Tuning a minibinder against a cyanobacterial CARD protein

The target is a CARD domain-containing protein from Cyanobacteriota, and the sequence used here may be just one domain of it.

Target sequence: MNASTLRQLWSLIEDTHTNILLEVNDAELIQQLLRRLENQKLISSEEMKVIRAYISSRLPLIRDLAMLRRGCT

The starting design was a 74-residue minibinder: PSEEERKRLREEVLRIVERYKKAMDLAKKNYGEDDAEIIEELLKKKIKLAFKRAGIDASDEEIEEIIEEFEKLL

Co-folded model of the target and the binder:
Amino acid sequence: MNASTLRQLWSLIEDTHTNILLEVNDAELIQQLLRRLENQKLISSEEMKVIRAYISSRLPLIRDLAMLRRGCT
Amino acid sequence: PSEEERKRLREEVLRIVERYKKAMDLAKKNYGEDDAEIIEELLKKKIKLAFKRAGIDASDEEIEEIIEEFEKLL
Repeated sequence: MNASTLRQLWSLIEDTHTNILLEVNDAELIQQLLRRLENQKLISSEEMKVIRAYISSRLPLIRDLAMLRRGCT
Repeated sequence: PSEEERKRLREEVLRIVERYKKAMDLAKKNYGEDDAEIIEELLKKKIKLAFKRAGIDASDEEIEEIIEEFEKLL
């Protein structure tokens, strides 16, 4: 996965509502992120497999960053 | 900005640096340099937004200097 796609994915994650990132189960969150990324660019089935694996392995990181966004008052 | 707003900005920036630096260290340890680099970009964005809300436009270079200064406090 190239750096441009990686940055697009994380930009998409930052644009996703915090409650979705924290409250949706693992499988559904992966599916929603992939669907939204496909809407932004054409992705081969091979690249899709790589991106799916990446999101799946980084779910704890994604949720930790979402908690930082909900943050502190 | 008022004295109160400057105080709140400093406290907010310190908290942002502390939390994101921890996340950067975890990302390096558990995942990779690319992940840590992305978290650093998010940190810069968050600080820039905090400054903008306080009425301050900060350059990328100023944000980097601020991050370095706050990391020394940790």

The site lies on the target's helices. One side is formed by A3, L6, R7, W10, S11 and E14, and the other by Y54, S57, R58, P60, L61, D64, L65, L68 and R69, so greasy side chains sit right beside charged ones. The binder faced this surface with its first two helices.

Each mutant was made from the running best, initially the starting design, and compared with it. All structures and outcomes here were computed, not measured.

The first mutant combined R19Y in helix 1 with D34T in helix 2, and it was predicted to bind about as well as the starting design. The binder's R19 had rested against target L68, and the tyrosine kept that contact while also reaching target R69. Binder D34 had no stable partner, and threonine only grazed target L6. These additions brought no clear benefit, and neither mutation was kept.

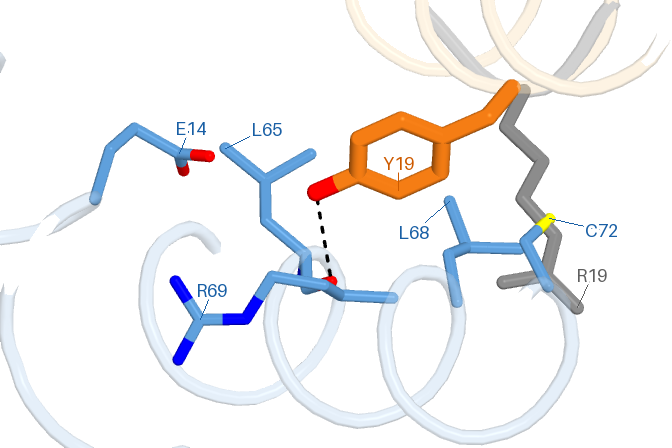
R19Y near target E14, L65, L68, R69 and C72, with the old binder laid onto the new pose, the old side chain in gray, the new one in orange and target residues in blue. Each close-up shows one of several predicted models, with close polar atoms joined by dashes; some don't hold up in repeat predictions, and the text doesn't count them.

Computationally, the binder carrying D35E and L43M, both in helix 2, bound less favorably than the running best. Binder D35 had made a hydrogen bond to target Y54 and a salt bridge with target R58, while binder L43 had no lasting contact. The mutant could not be placed reliably on the target. Glutamate keeps the charge but carries it one carbon farther out, which may have spoiled the fit, although L43M could share the blame. Both were dropped.

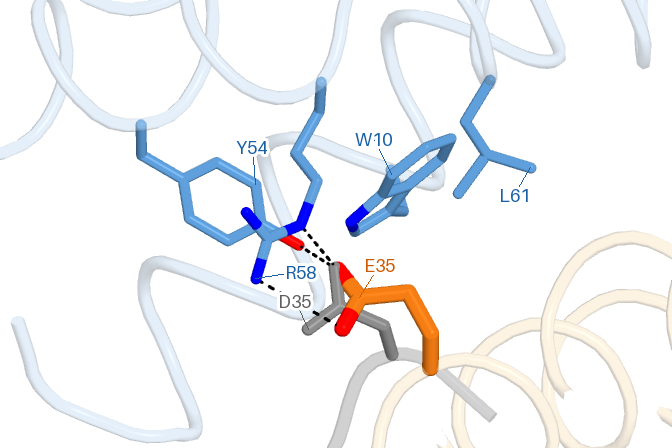
D35E with target W10, Y54, R58 and L61.

With R15Q in helix 1 and L42N in helix 2, binding was expected to decrease. Binder R15 had only brushed target C72, whereas binder L42 had lain against target E14. The mutant's binding position was uncertain, leaving no new contacts to read. Putting a polar amide in place of an interface leucine seems the likelier cost, but the mutations were not tested apart, and neither was retained.

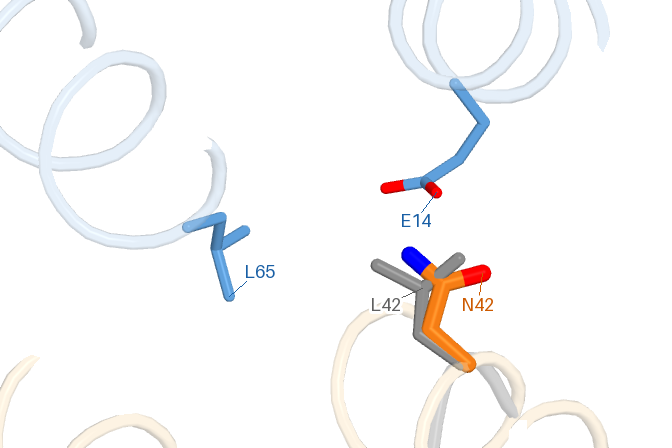
L42N with target E14 and L65, the mutant laid onto the earlier design's pose.

R15W alone was expected to leave affinity about where it was. Where the arginine in helix 1 had skimmed target C72, the broad tryptophan ring settled against target G71 and C72. These lie at the end of the target chain, beyond the main site, and covering them apparently added little. The starting design remained the running best.

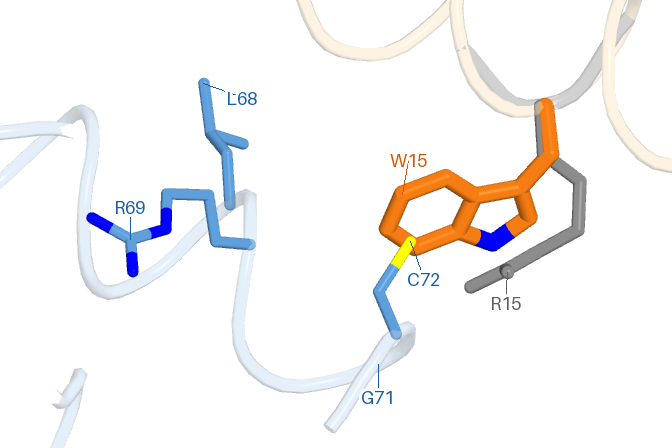
R15W with target L68, R69, G71 and C72, the old binder laid onto the new pose.

For the D35I mutant, the predicted interface was far worse. Isoleucine can supply neither the aspartate's hydrogen bond to target Y54 nor its salt bridge with target R58, and no dependable bound arrangement emerged. As a single mutation, this pointed directly to binder D35 as a polar anchor. The aspartate stayed.

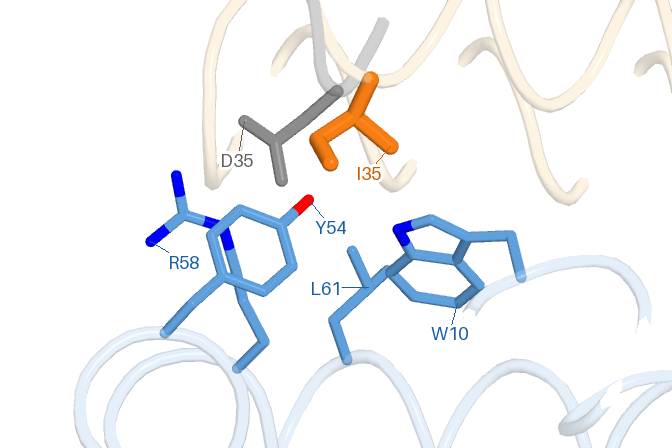
D35I with target W10, Y54, R58 and L61.

The binder carrying L26R in helix 1 was computed to bind more favorably than the running best. The leucine had made no consistent contact, but the longer, positively charged arginine formed a salt bridge with target D64. Elsewhere, binder Y20 lost its contact with target L65. Pairing with an acid on the target seems to have outweighed that loss, and L26R became part of the running best.

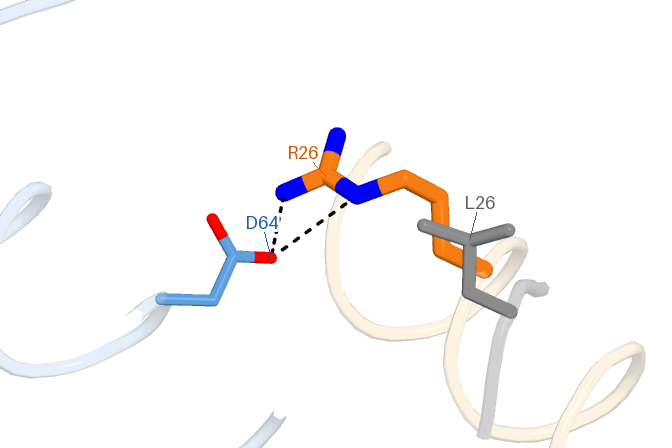
L26R with target D64.

Once R19I and D34E were added, binding was expected to increase relative to the running best. Isoleucine at binder position 19 met both L68 and R69 of the target, where arginine had met only L68, and the longer glutamate at position 34 reached target L6. Other binder residues adjusted too: Y20 came to lie against target E14 and hydrogen bond to it, K22 picked up target L68, and I39 let go of target L65.

Reaching target R69 is unlikely to be the whole explanation, since tyrosine at position 19 had done so in a mutant that gained nothing. The compact isoleucine may have helped its neighbor Y20 settle, but the credit cannot be divided between the mutations. Both were carried forward alongside L26R.

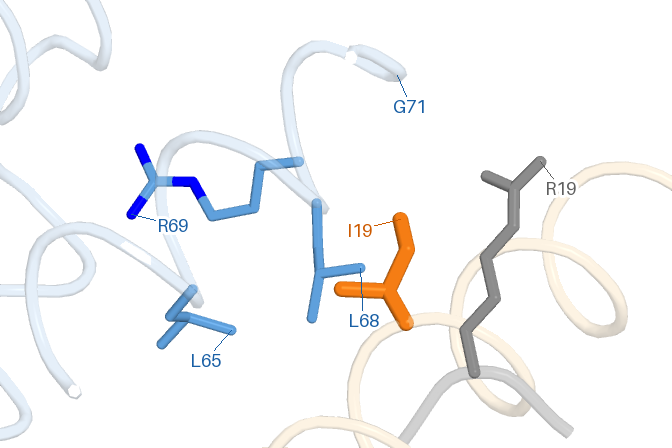
R19I with target L65, L68, R69 and G71.

I19R and Y20F, side by side in helix 1, were expected to lower affinity. The restored arginine kept target L68 but traded target R69 for G71, hydrogen bonding to its backbone. Phenylalanine, which lacks tyrosine's hydroxyl, could not hydrogen bond to target E14, and the ring moved from target E14 and L65 over to L68. The whole binder shifted, with K22, E41 and L42 losing their packing against target L68, R7 and W10, respectively. The missing hydroxyl is a plausible cause, though the arginine may have contributed. The pair was discarded.

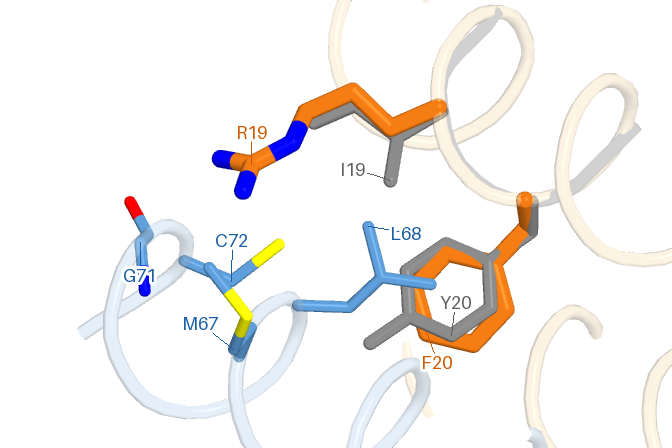
I19R and Y20F with target M67, L68, G71 and C72, the old binder laid onto the new pose.

For the Y20G mutant, modelled binding was far weaker. Removing the side chain erased the hydrogen bond to target E14 along with the packing against target E14 and L65, and binder I39 also lost touch with target L61. New contacts from binder A23 to target L65 and from binder L42 to target S11 did not compensate. Glycine tends to loosen a helix as well, so the cost may have been partly structural. Y20 stayed.

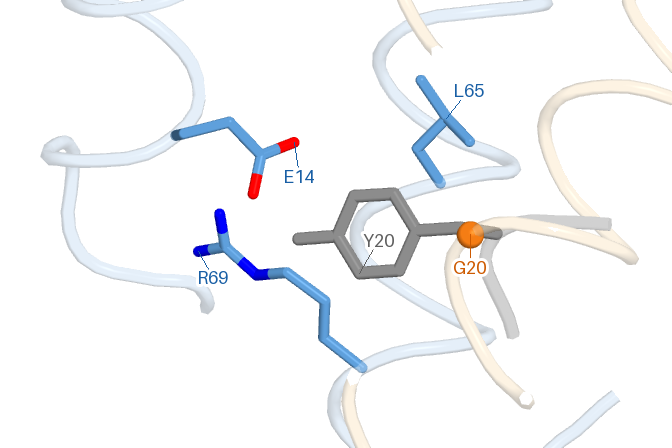
Y20G with target E14, L65 and R69.

Computationally, the binder carrying A27Q in helix 1 and D35E in helix 2 bound unfavorably compared with the running best. The small alanine had tucked against target L61, while glutamine found no regular partner. The glutamate preserved the hydrogen bond to target Y54 and the salt bridge with target R58, and also leaned on Y54. However, the binder moved, drawing its I19 from target R69 toward D64 and L65 and parting its Y20 from target E14. Either longer side chain could have pushed it out of register, and neither was kept.

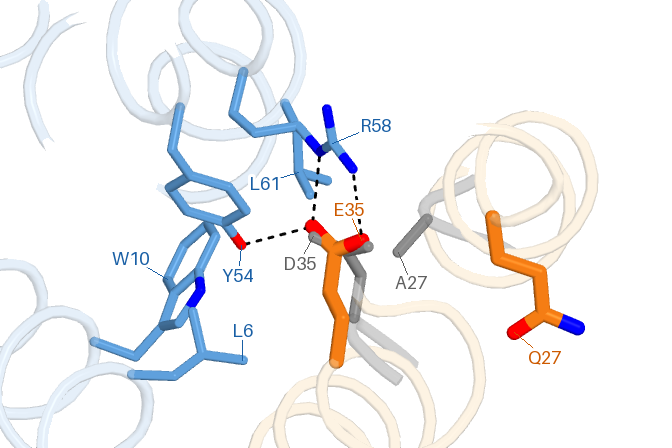
D35E and A27Q with target L6, W10, Y54, R58 and L61.

When D35I was tried again, now alongside L26R, R19I and D34E, binding was expected to fall sharply. The aspartate's links to target Y54 and R58 were again impossible, and the mutant had no well-defined position on the target. The gains made elsewhere evidently could not replace this anchor, so the running best stood.

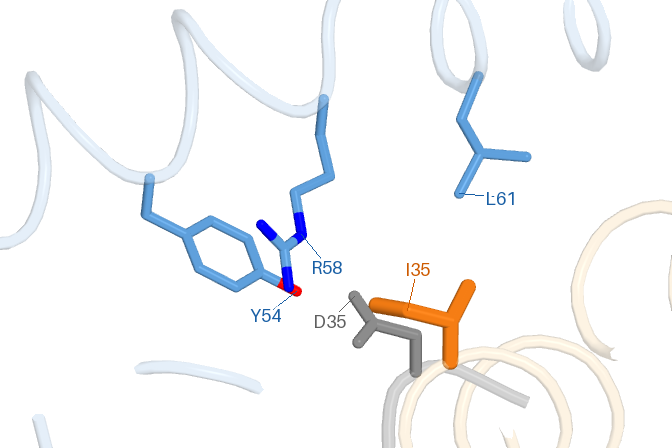
D35I with target Y54, R58 and L61.

L49R in helix 2 was expected to leave affinity essentially intact. The leucine had not engaged the target, and the arginine made only glancing contact with target D15, while binder I39 switched from target L61 to W10. Unlike L26R, this swap produced no salt bridge, which suggests that merely putting a positive charge near an acid is not enough. It was not carried forward.

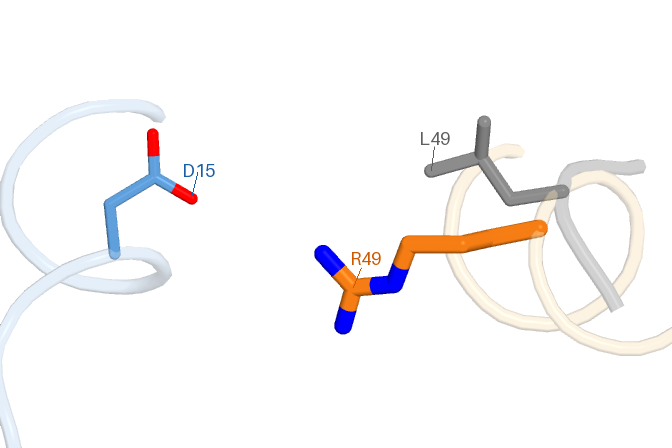
L49R with target D15.

For the mutant with I38Y and E41W, both in helix 2, the predicted interface was far better. Binder I38 had sat against target L6, R7 and W10, and tyrosine held on to all of these while extending to target A3. Tryptophan at position 41 gave up the glutamate's salt bridge with target R7 but lay against both R7 and S11. Binder K45 gained a hydrogen bond to target S11, and binder E34 lost its contact with target L6.

Large aromatic rings probably cover this target helix more fully, and a tryptophan face is a good chemical partner for arginine. Exposed salt bridges are also often worth little, because water competes for both charges. The mutations arrived together, so the gain belongs to the pair, and both entered the running best.

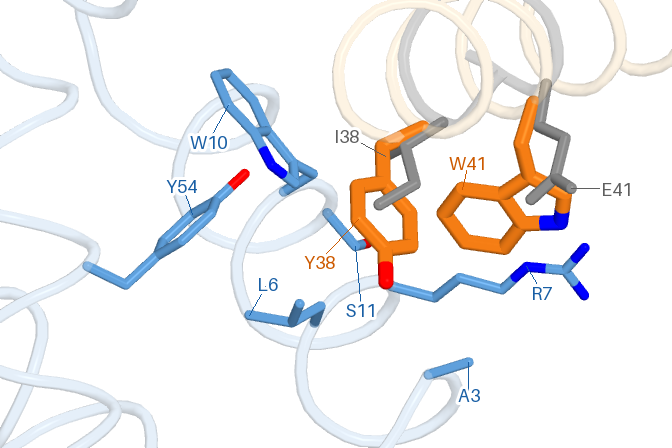
I38Y and E41W with target A3, L6, R7, W10, S11 and Y54.

The binder carrying Y20W and K22I in helix 1 was computed to bind much less favorably. Isoleucine at position 22 touched target L68 just as lysine had, but tryptophan at position 20 lost the tyrosine's hold on target E14 and L65 and found nothing in its place. Binder I19 and I39 also slipped from target R69 and L61, and fresh contacts, such as binder R15 with target C72, did not make up the difference. The contacts point toward Y20W, whose bulkier ring may not fit there, though it was not tested alone. Both were dropped.

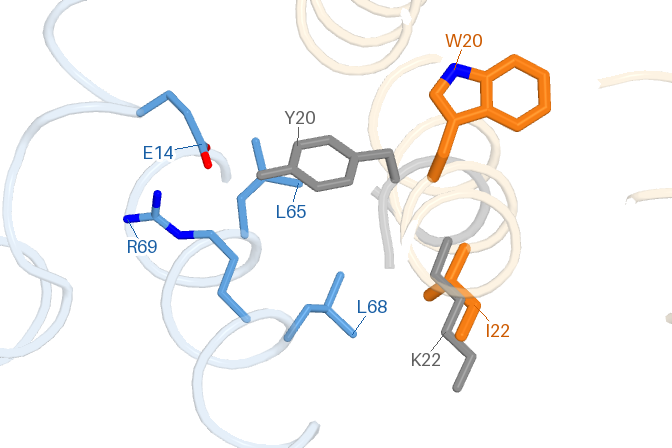
Y20W and K22I with target E14, L65, L68 and R69.

With E18F and Y20K in helix 1, binding was expected to decrease steeply. Binder E18 had been out of contact, and phenylalanine there reached the peripheral target C72. Lysine at position 20 might in principle have paired with target E14, but it formed no stable contact, and the tyrosine's interactions were gone. As with glycine and tryptophan, the disengagement of position 20 is the likeliest explanation. The running best was unchanged.

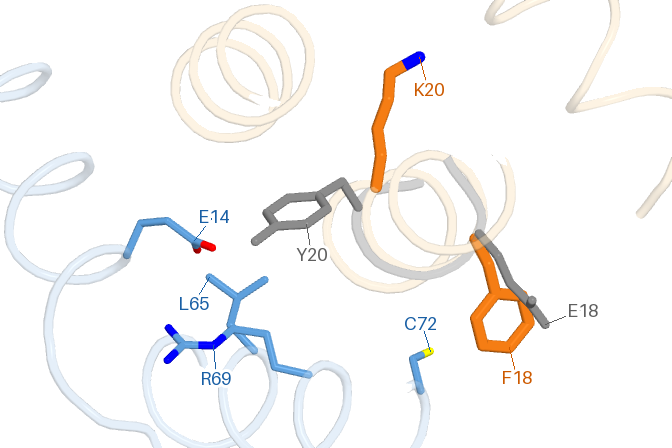
Y20K and E18F with target E14, L65, R69 and C72.

I19R and W41E, which restored a starting residue in each of the two helices, were expected to lower affinity greatly. The arginine retained target L68 but not R69. The glutamate lost the tryptophan's contacts with target R7 and S11 without recovering its original salt bridge. The binder shifted, and its Y20 left target E14 and L65 for L68. This suggests that I19, W41 or both helped hold the binder in place, and the reversions were not kept.

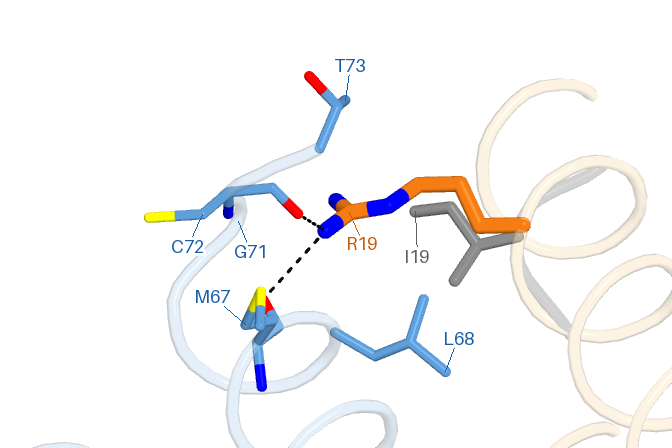
I19R with target M67, L68, G71, C72 and T73, the old binder laid onto the new pose.

The best design overall carried R19I, L26R, D34E, I38Y and E41W. It was predicted to bind far better than the starting design, and its interface was modelled with confidence.

Final sequence: PSEEERKRLREEVLRIVEIYKKAMDRAKKNYGEEDAEYIEWLLKKKIKLAFKRAGIDASDEEIEEIIEEFEKLL

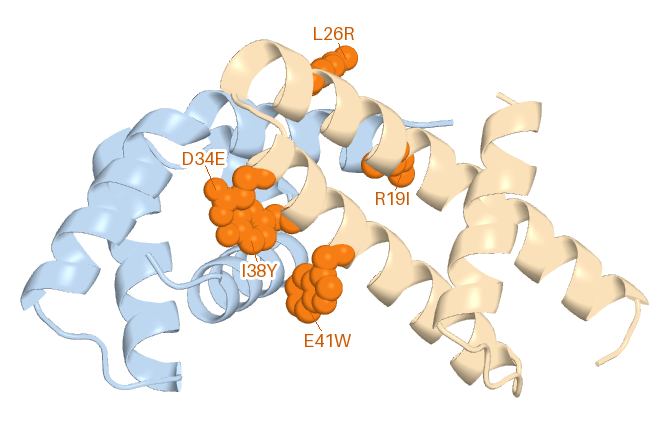
The final complex, with the target in pale blue, the binder in pale orange and the side chains that differ from the start as orange spheres.

Taken together, the predictions favor a binder built around two precise polar anchors. One is an aspartate at position 35, bonded to target Y54 and R58. The other is a tyrosine at position 20, with its hydroxyl on target E14 and its ring against target L65. Every mutant that altered either fared worse, including those in which a conservative glutamate or phenylalanine came with a second mutation.

On binder helix 1, the predictions favor an arginine at 26 for target D64 and, less certainly, a compact hydrophobic residue at 19 for target L68 and R69 and a small one at 27 for target L61. On helix 2, they favor an aromatic pair at 38 and 41 spread over target A3, L6, R7, W10 and S11, with leucine at 42 against target W10 and E14. Binder Y31 and I39 also covered target L61, K22 met target L68, and K45 and K46 bonded to target S11 and E14, though none of these was tested alone. Binder E34 ended without a steady contact, so its value is unclear.

The predictions argue against making position 35 hydrophobic, replacing the tyrosine at 20, or introducing changes that slide that tyrosine off target E14. Extra contacts at the fringe, around target D15, G71 and C72, brought no predicted gain.